# Mutating a minibinder against an ArsR family regulator

A phenylalanine near the end of the target chain offered the only large, nonpolar aromatic ring in a mostly helical site lined with leucines, methionines and charged residues. The target was a bacterial ArsR family transcriptional regulator, and its partner was a 68-residue, three-helix minibinder.

Target sequence: MNQQNLSDPEDETPGDQDDILITGDEDIDRAARSLKAMSHPLRLKILCTLGSSEVSVQEIVEHVGTSQSNISQHLAILRDKGILSARKDANRVYYRVGDPRTLRLIGMMREVFCTM

Starting binder: QSKADKLAKYLQDLADSPEFRAALRRIKARREAESSAGGREYSDNSYVLEFLAENEDEFRRRLRELAQ

Predicted structure:
Amino acid sequence: MNQQNLSDPEDETPGDQDDILITGDEDIDRAARSLKAMSHPLRLKILCTLGSSEVSVQEIVEHVGTSQSNISQHLAILRDKGILSARKDANRVYYRVGDPRTLRLIGMMREVFCTM
Amino acid sequence: QSKADKLAKYLQDLADSPEFRAALRRIKARREAESSAGGREYSDNSYVLEFLAENEDEFRRRLRELAQ
Repeated sequence: MNQQNLSDPEDETPGDQDDILITGDEDIDRAARSLKAMSHPLRLKILCTLGSSEVSVQEIVEHVGTSQSNISQHLAILRDKGILSARKDANRVYYRVGDPRTLRLIGMMREVFCTM
Repeated sequence: QSKADKLAKYLQDLADSPEFRAALRRIKARREAESSAGGREYSDNSYVLEFLAENEDEFRRRLRELAQ
């Protein structure tokens, strides 16, 4: 008994499966969810605090003005979505925006909303 | 209602809008036409960011309205 090396000639032509996957829009749905992940008041304040810099968790907490546990939860969400990356140095964790195109968005927001 | 609250709501509404999703599909189709000869990796964030980059003037205008 084999796992999946069934015959290729029937309904398993690559074109049929590729056409279905192409029309699925799952990557568009994920992209929209990624925007929605940034669309929280606290996460936007975090992004504005970071700007193009690398900033420690303690400094983010000081600028945003809520609990460290709350900030850490939001940082984890942004990291899990690939918006931020984290680096450990000694006893501190530092965050930065990891995508140049996200930096462009943050730059536009900072021009208008730096004092959020 | 804070400026961050206003911005968050605007972006949430944008993320849920059918017009936004249609724009992302057009960006995807364009990228696939460009990369038909090569393997190019696409990031979920890059669709959104490209949309915002292509609509930068409108987005900046909206940000200024929300910041009032």

All structures were computed, and each change in binding reflects how a structure predictor rated the interface, not a measurement.

## Candidate 1: A15->M, L24->M, A67->G

In the starting binder, A15 lay against target L35 and K36, L24 against target I28, and A67 against target F113. With all three mutated, the design was predicted to bind far more weakly. It could not be placed reliably on the target, so no contacts were available to explain the loss.

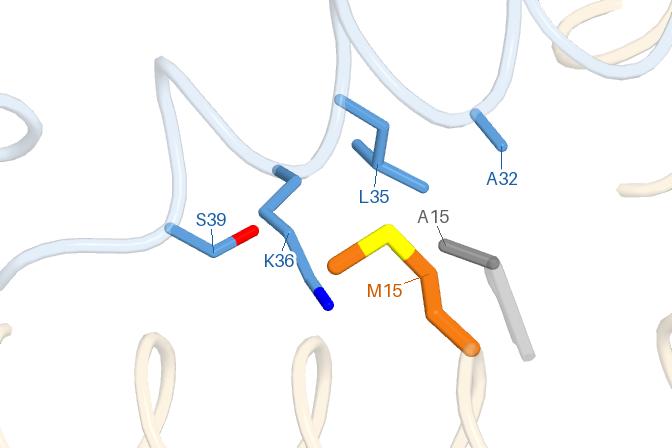
A15->M beside target A32, L35, K36 and S39, with the old side chain gray, the new one orange and target residues blue. In every panel, a dashed line is a polar contact in that particular model; only those that persist from model to model count as bonds in the text.

## Candidate 2: E56->M

Binder E56 formed a salt bridge with target R104 and touched target M108. Methionine here made a poorer predicted binder than the start. It kept the M108 contact but not the bridge, and contacts shifted elsewhere on binder helix 3, leaving the cause uncertain.

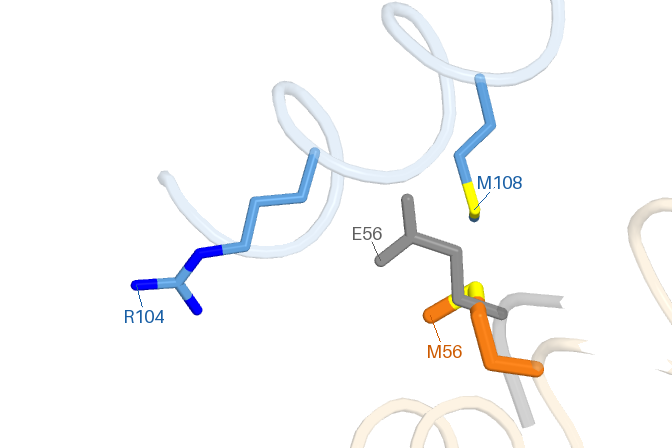
E56->M with target R104 and M108.

## Candidate 3: F20->V, R25->L, R60->W

Binder F20 rested on target A32 and L35, while R25 paired with target D25. Binder R60 paired with target E111 and touched M108. Predicted binding fell far below that of the start.

V20 had no stable contact, L25 met target G24 and I28, and W60 lay across target M108, E111 and V112. Losing aromatic packing and both salt bridges probably hurt, though no mutation could be singled out.

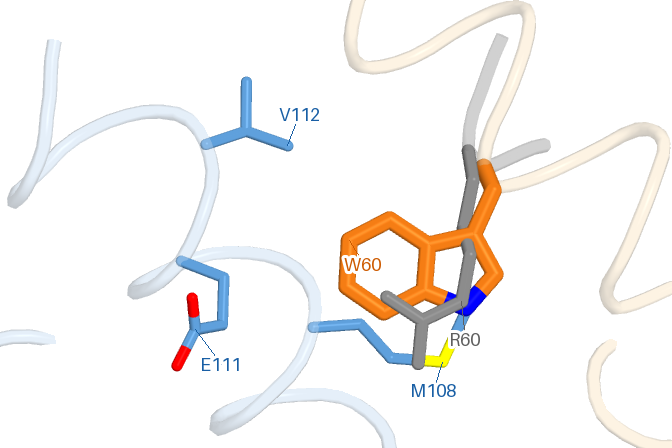
R60->W with target M108, E111 and V112.

## Candidate 4: L52->F

L52, on binder helix 3, touched target L105. With phenylalanine there, the design was predicted to bind more tightly and became the best design so far.

The ring kept L105 and also reached target L35, while binder F59 gained contact with target M109. The larger side chain probably filled nonpolar space between two target helices.

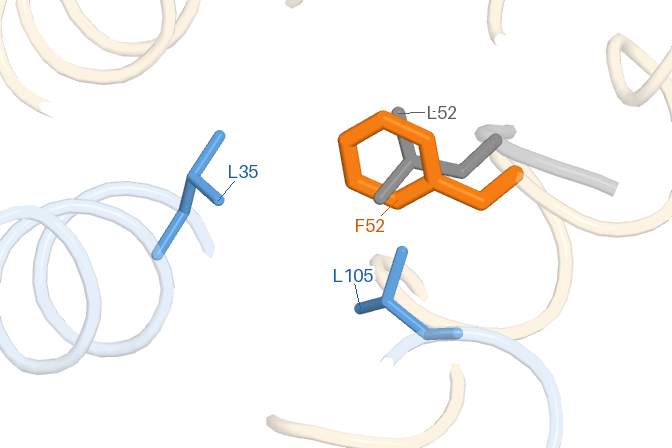
L52->F with target L35 and L105.

## Candidate 5: A4->I, D44->P, N45->L

In the F52 design, binder A4 touched target P41 and K45, and D44 formed a salt bridge with target R30. Binder N45 hydrogen-bonded to target S34 and the backbone of K81 and G82. The triple mutant was a better predicted binder, and all three mutations joined F52 in the best design so far.

I4 nestled against target P41 and L44, P44 against target R30 and A31, and L45 against target I83. Binder L63 and L66 also gained contact with target F113. Nonpolar packing seemingly outweighed the lost polar bonds, which must compete with water, but each mutation's share was unknown.

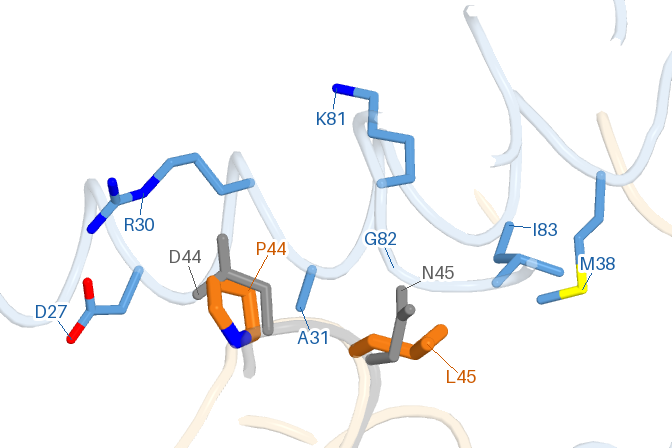
N45->L and D44->P with target residues including R30, A31, K81, G82 and I83.

## Candidate 6: K6->R

K6, on binder helix 1, had no lasting contact with the target. Arginine left predicted binding about the same and was not kept. It found no partner either, as might be expected of a charge-preserving swap outside the interface.

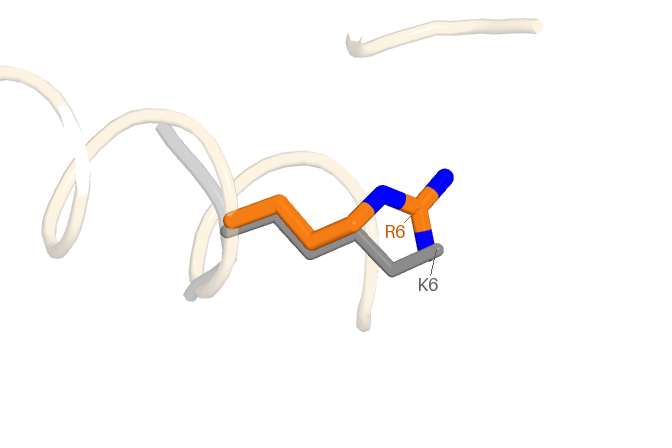
K6->R, with no target residue near enough to draw.

## Candidate 7: L49->A, F59->L, L66->V

Three side chains on binder helix 3 were made smaller. L49 had touched target R101 and T102, F59 target L105, M108 and M109, and L66 target F113. This candidate was predicted to bind more weakly than the best design so far.

A49 retained only R101, L59 no longer engaged the target, and V66 still met F113. Together, the smaller residues probably left the nonpolar surface underfilled.

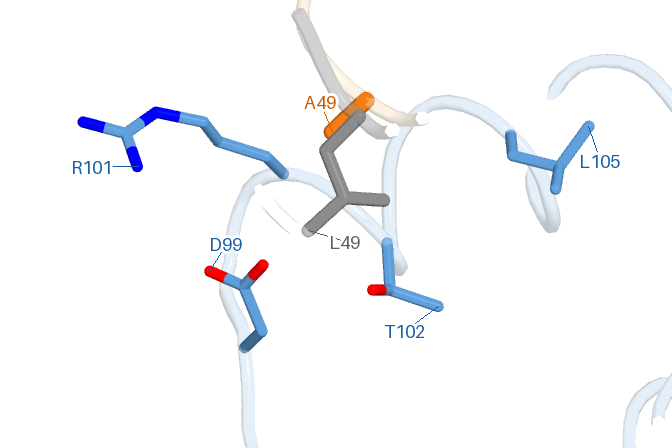
L49->A with target D99, R101, T102 and L105.

## Candidate 8: Y42->I

From a binder loop, Y42 hydrogen-bonded to target D27. Isoleucine made little difference to predicted binding, and tyrosine stayed. I42 had no persistent contact, suggesting that the hydrogen bond contributed little.

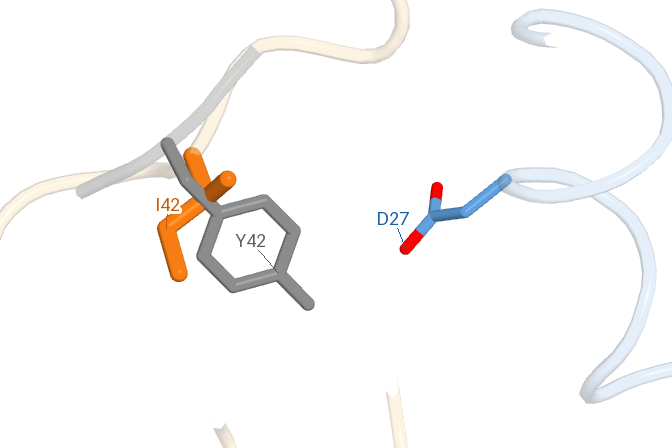
Y42->I with target D27.

## Candidate 9: R31->E, F52->W, L63->Y

Binder R31 sat near the similarly charged target R101. F52 spanned target L35 and L105, and L63 contacted target M108, M109, V112 and F113. The combination was a far poorer predicted binder.

E31 removed the repulsion but found no partner, W52 added target M38, and Y63 added target L105. Meanwhile, binder F59 lost target M109 and binder A67 lost target F113. The bulkier rings may have unsettled their neighbors, although the charge reversal could not be ruled out.

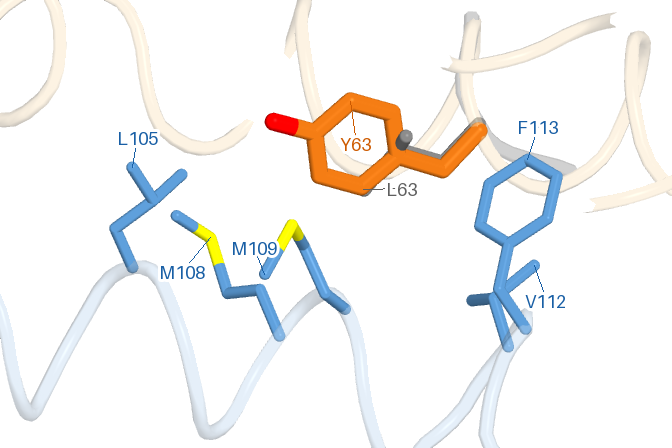
L63->Y with target L105, M108, M109, V112 and F113.

## Candidate 10: L24->M, F52->Y, R60->E

Binder L24 touched target I28, F52 touched target L35 and L105, and R60 bridged to target E111 beside M108. Predicted binding was roughly unchanged, so candidate 5 remained the best design so far.

M24 added target A31, Y52 left L35 to lie along target R104, L105 and M108, and E60 kept only M108. Either each change was mild or gains offset losses.

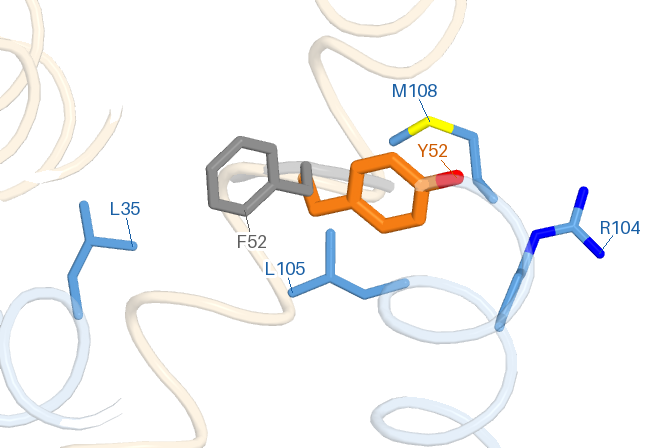
F52->Y with target L35, R104, L105 and M108.

## Candidate 11: E50->Q

Binder E50 lay on helix 3 without a regular target partner. The glutamine variant was a comparable predicted binder and was set aside. Q50 did not engage the target either, so the charge here probably mattered little.

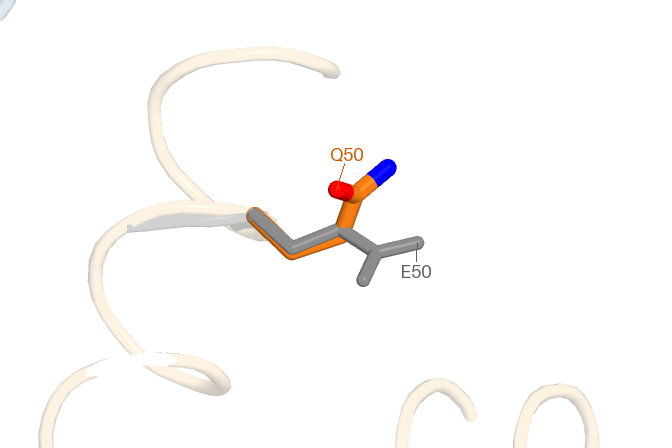
E50->Q, with no target residue close enough to show.

## Candidate 12: D5->M, L45->A, F59->W

Binder D5 only grazed target P41, L45 touched target I83, and F59 covered target L105, M108 and M109. Together, the mutations weakened predicted binding.

M5 settled against P41, but A45 lost its contact and W59 kept only M108. Binder L63 also lost target M109, as in candidate 7. Both results suggested that phenylalanine suited position 59, though neither tested it alone.

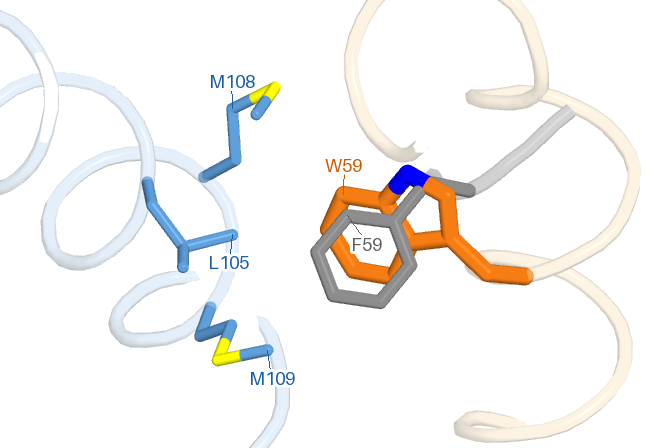
F59->W with target L105, M108 and M109.

## Candidate 13: A15->L

The methyl group of binder A15 sat against target L35 and K36. With leucine as the only change, the design was predicted to bind far more weakly.

L15 additionally reached target A32, but neighboring binder D16 lost its salt bridge to K36. The helices probably approached too closely here to accommodate a large side chain, which would also fit the methionine in candidate 1.

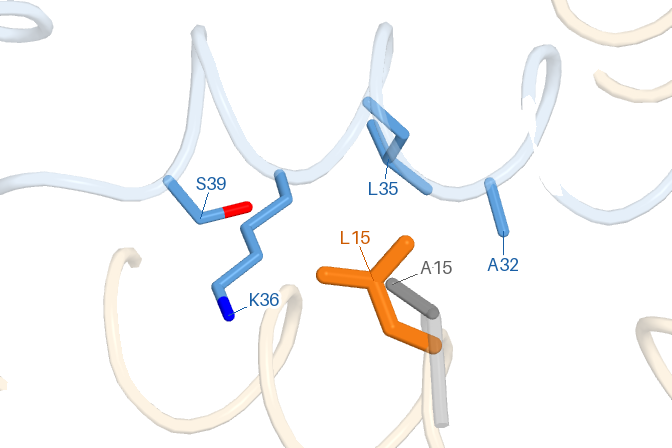
A15->L with target A32, L35, K36 and S39.

## Candidate 14: Q12->H, Y47->F, R60->V

Binder Q12 hydrogen-bonded to the backbone of target S39, Y47 touched target A31, and R60 met target M108 and E111. The candidate was predicted to bind about as tightly as the best design so far and was not adopted.

H12 shifted to target K36, F47 kept A31, and V60 kept M108. As in candidate 10, the E111 salt bridge looked dispensable, unless the accompanying mutations compensated.

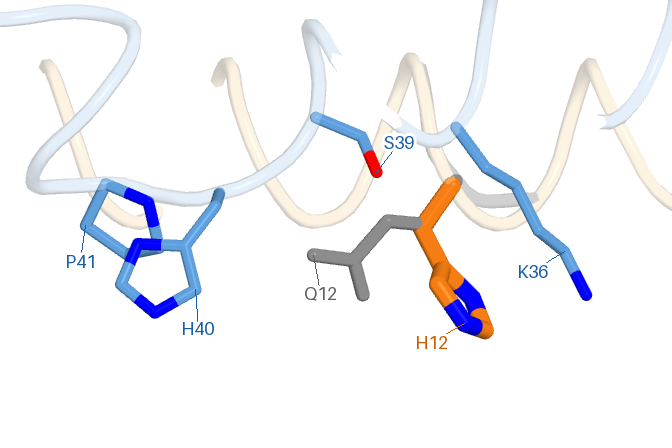
Q12->H with target K36, S39, H40 and P41.

## Candidate 15: K3->P

Binder K3 lay against target F113 and M116. Proline brought no clear change in predicted binding, and lysine was retained. P3 touched only F113. Proline often fits a helix's first turn, which may explain the tolerance.

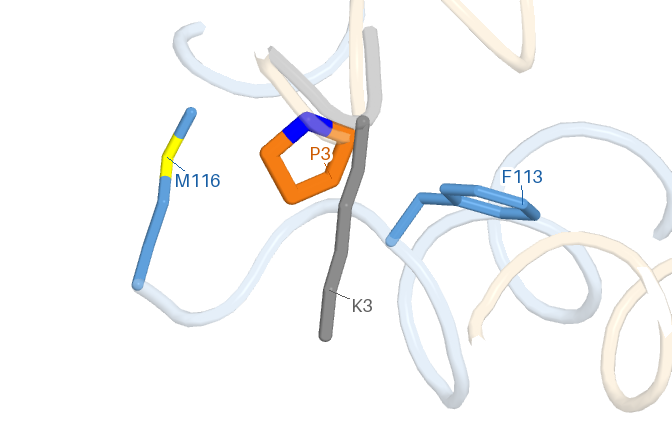
K3->P with target F113 and M116.

## Candidate 16: E56->R

Binder E56 still paired with target R104 and touched M108. Reversing its charge left predicted binding essentially level, and glutamate stayed.

R56 kept only the M108 contact. Loss of the bridge alone was therefore unlikely to explain candidate 2, although that candidate had a different parent. The contacts did not account for the difference.

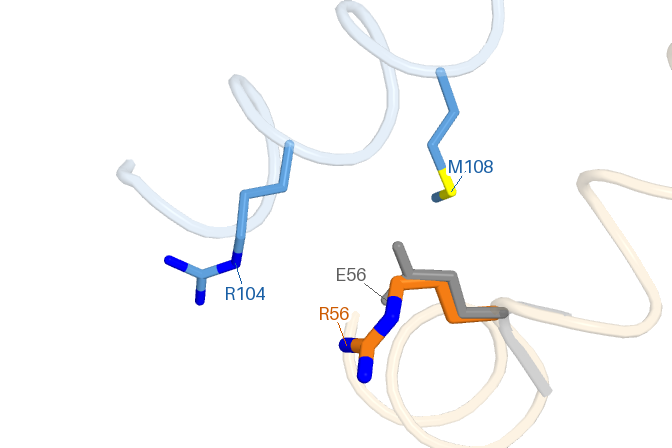
E56->R with target R104 and M108.

## The design with A4->I, D44->P, N45->L and L52->F

Candidate 5 was the best overall, a far better predicted binder than the start, with a confidently modelled interface.

Final binder: QSKIDKLAKYLQDLADSPEFRAALRRIKARREAESSAGGREYSPLSYVLEFFAENEDEFRRRLRELAQ

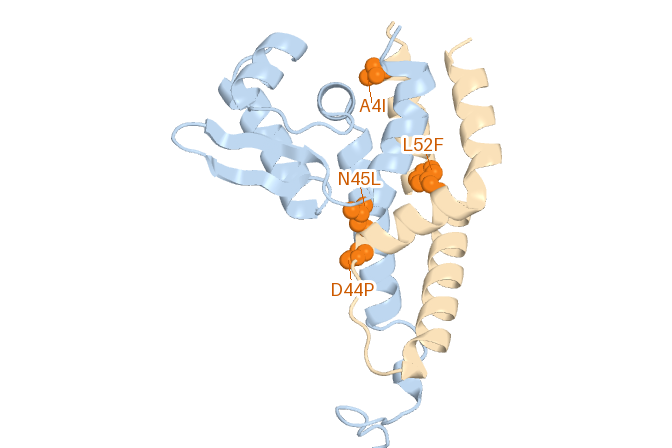
The final complex, with the target pale blue, the binder pale orange and the mutated side chains as orange spheres.

## What this target wanted

The predictions favored well-fitted nonpolar side chains over target L35, L105, M108, M109 and F113. Binder F52 had the clearest support, with F59 and L63 continuing that surface. Binder I4, P44 and L45 helped as a group, extending nonpolar contact around target P41, A31 and I83.

Binder D16, R21, R25 and K28 complemented target K36, D29, D25 and D27, respectively, but were never mutated alone. Binder positions 3, 6, 42 and 50 tolerated the substitutions tried.

The predictions argued most clearly against enlarging binder A15. Less certainly, because those mutations came in groups, they discouraged shrinking binder F20 or L49, replacing F59, or combining W52 with Y63. Reaching more target residues did not by itself improve predicted binding, and the size of each side chain appeared to matter as much as its chemistry.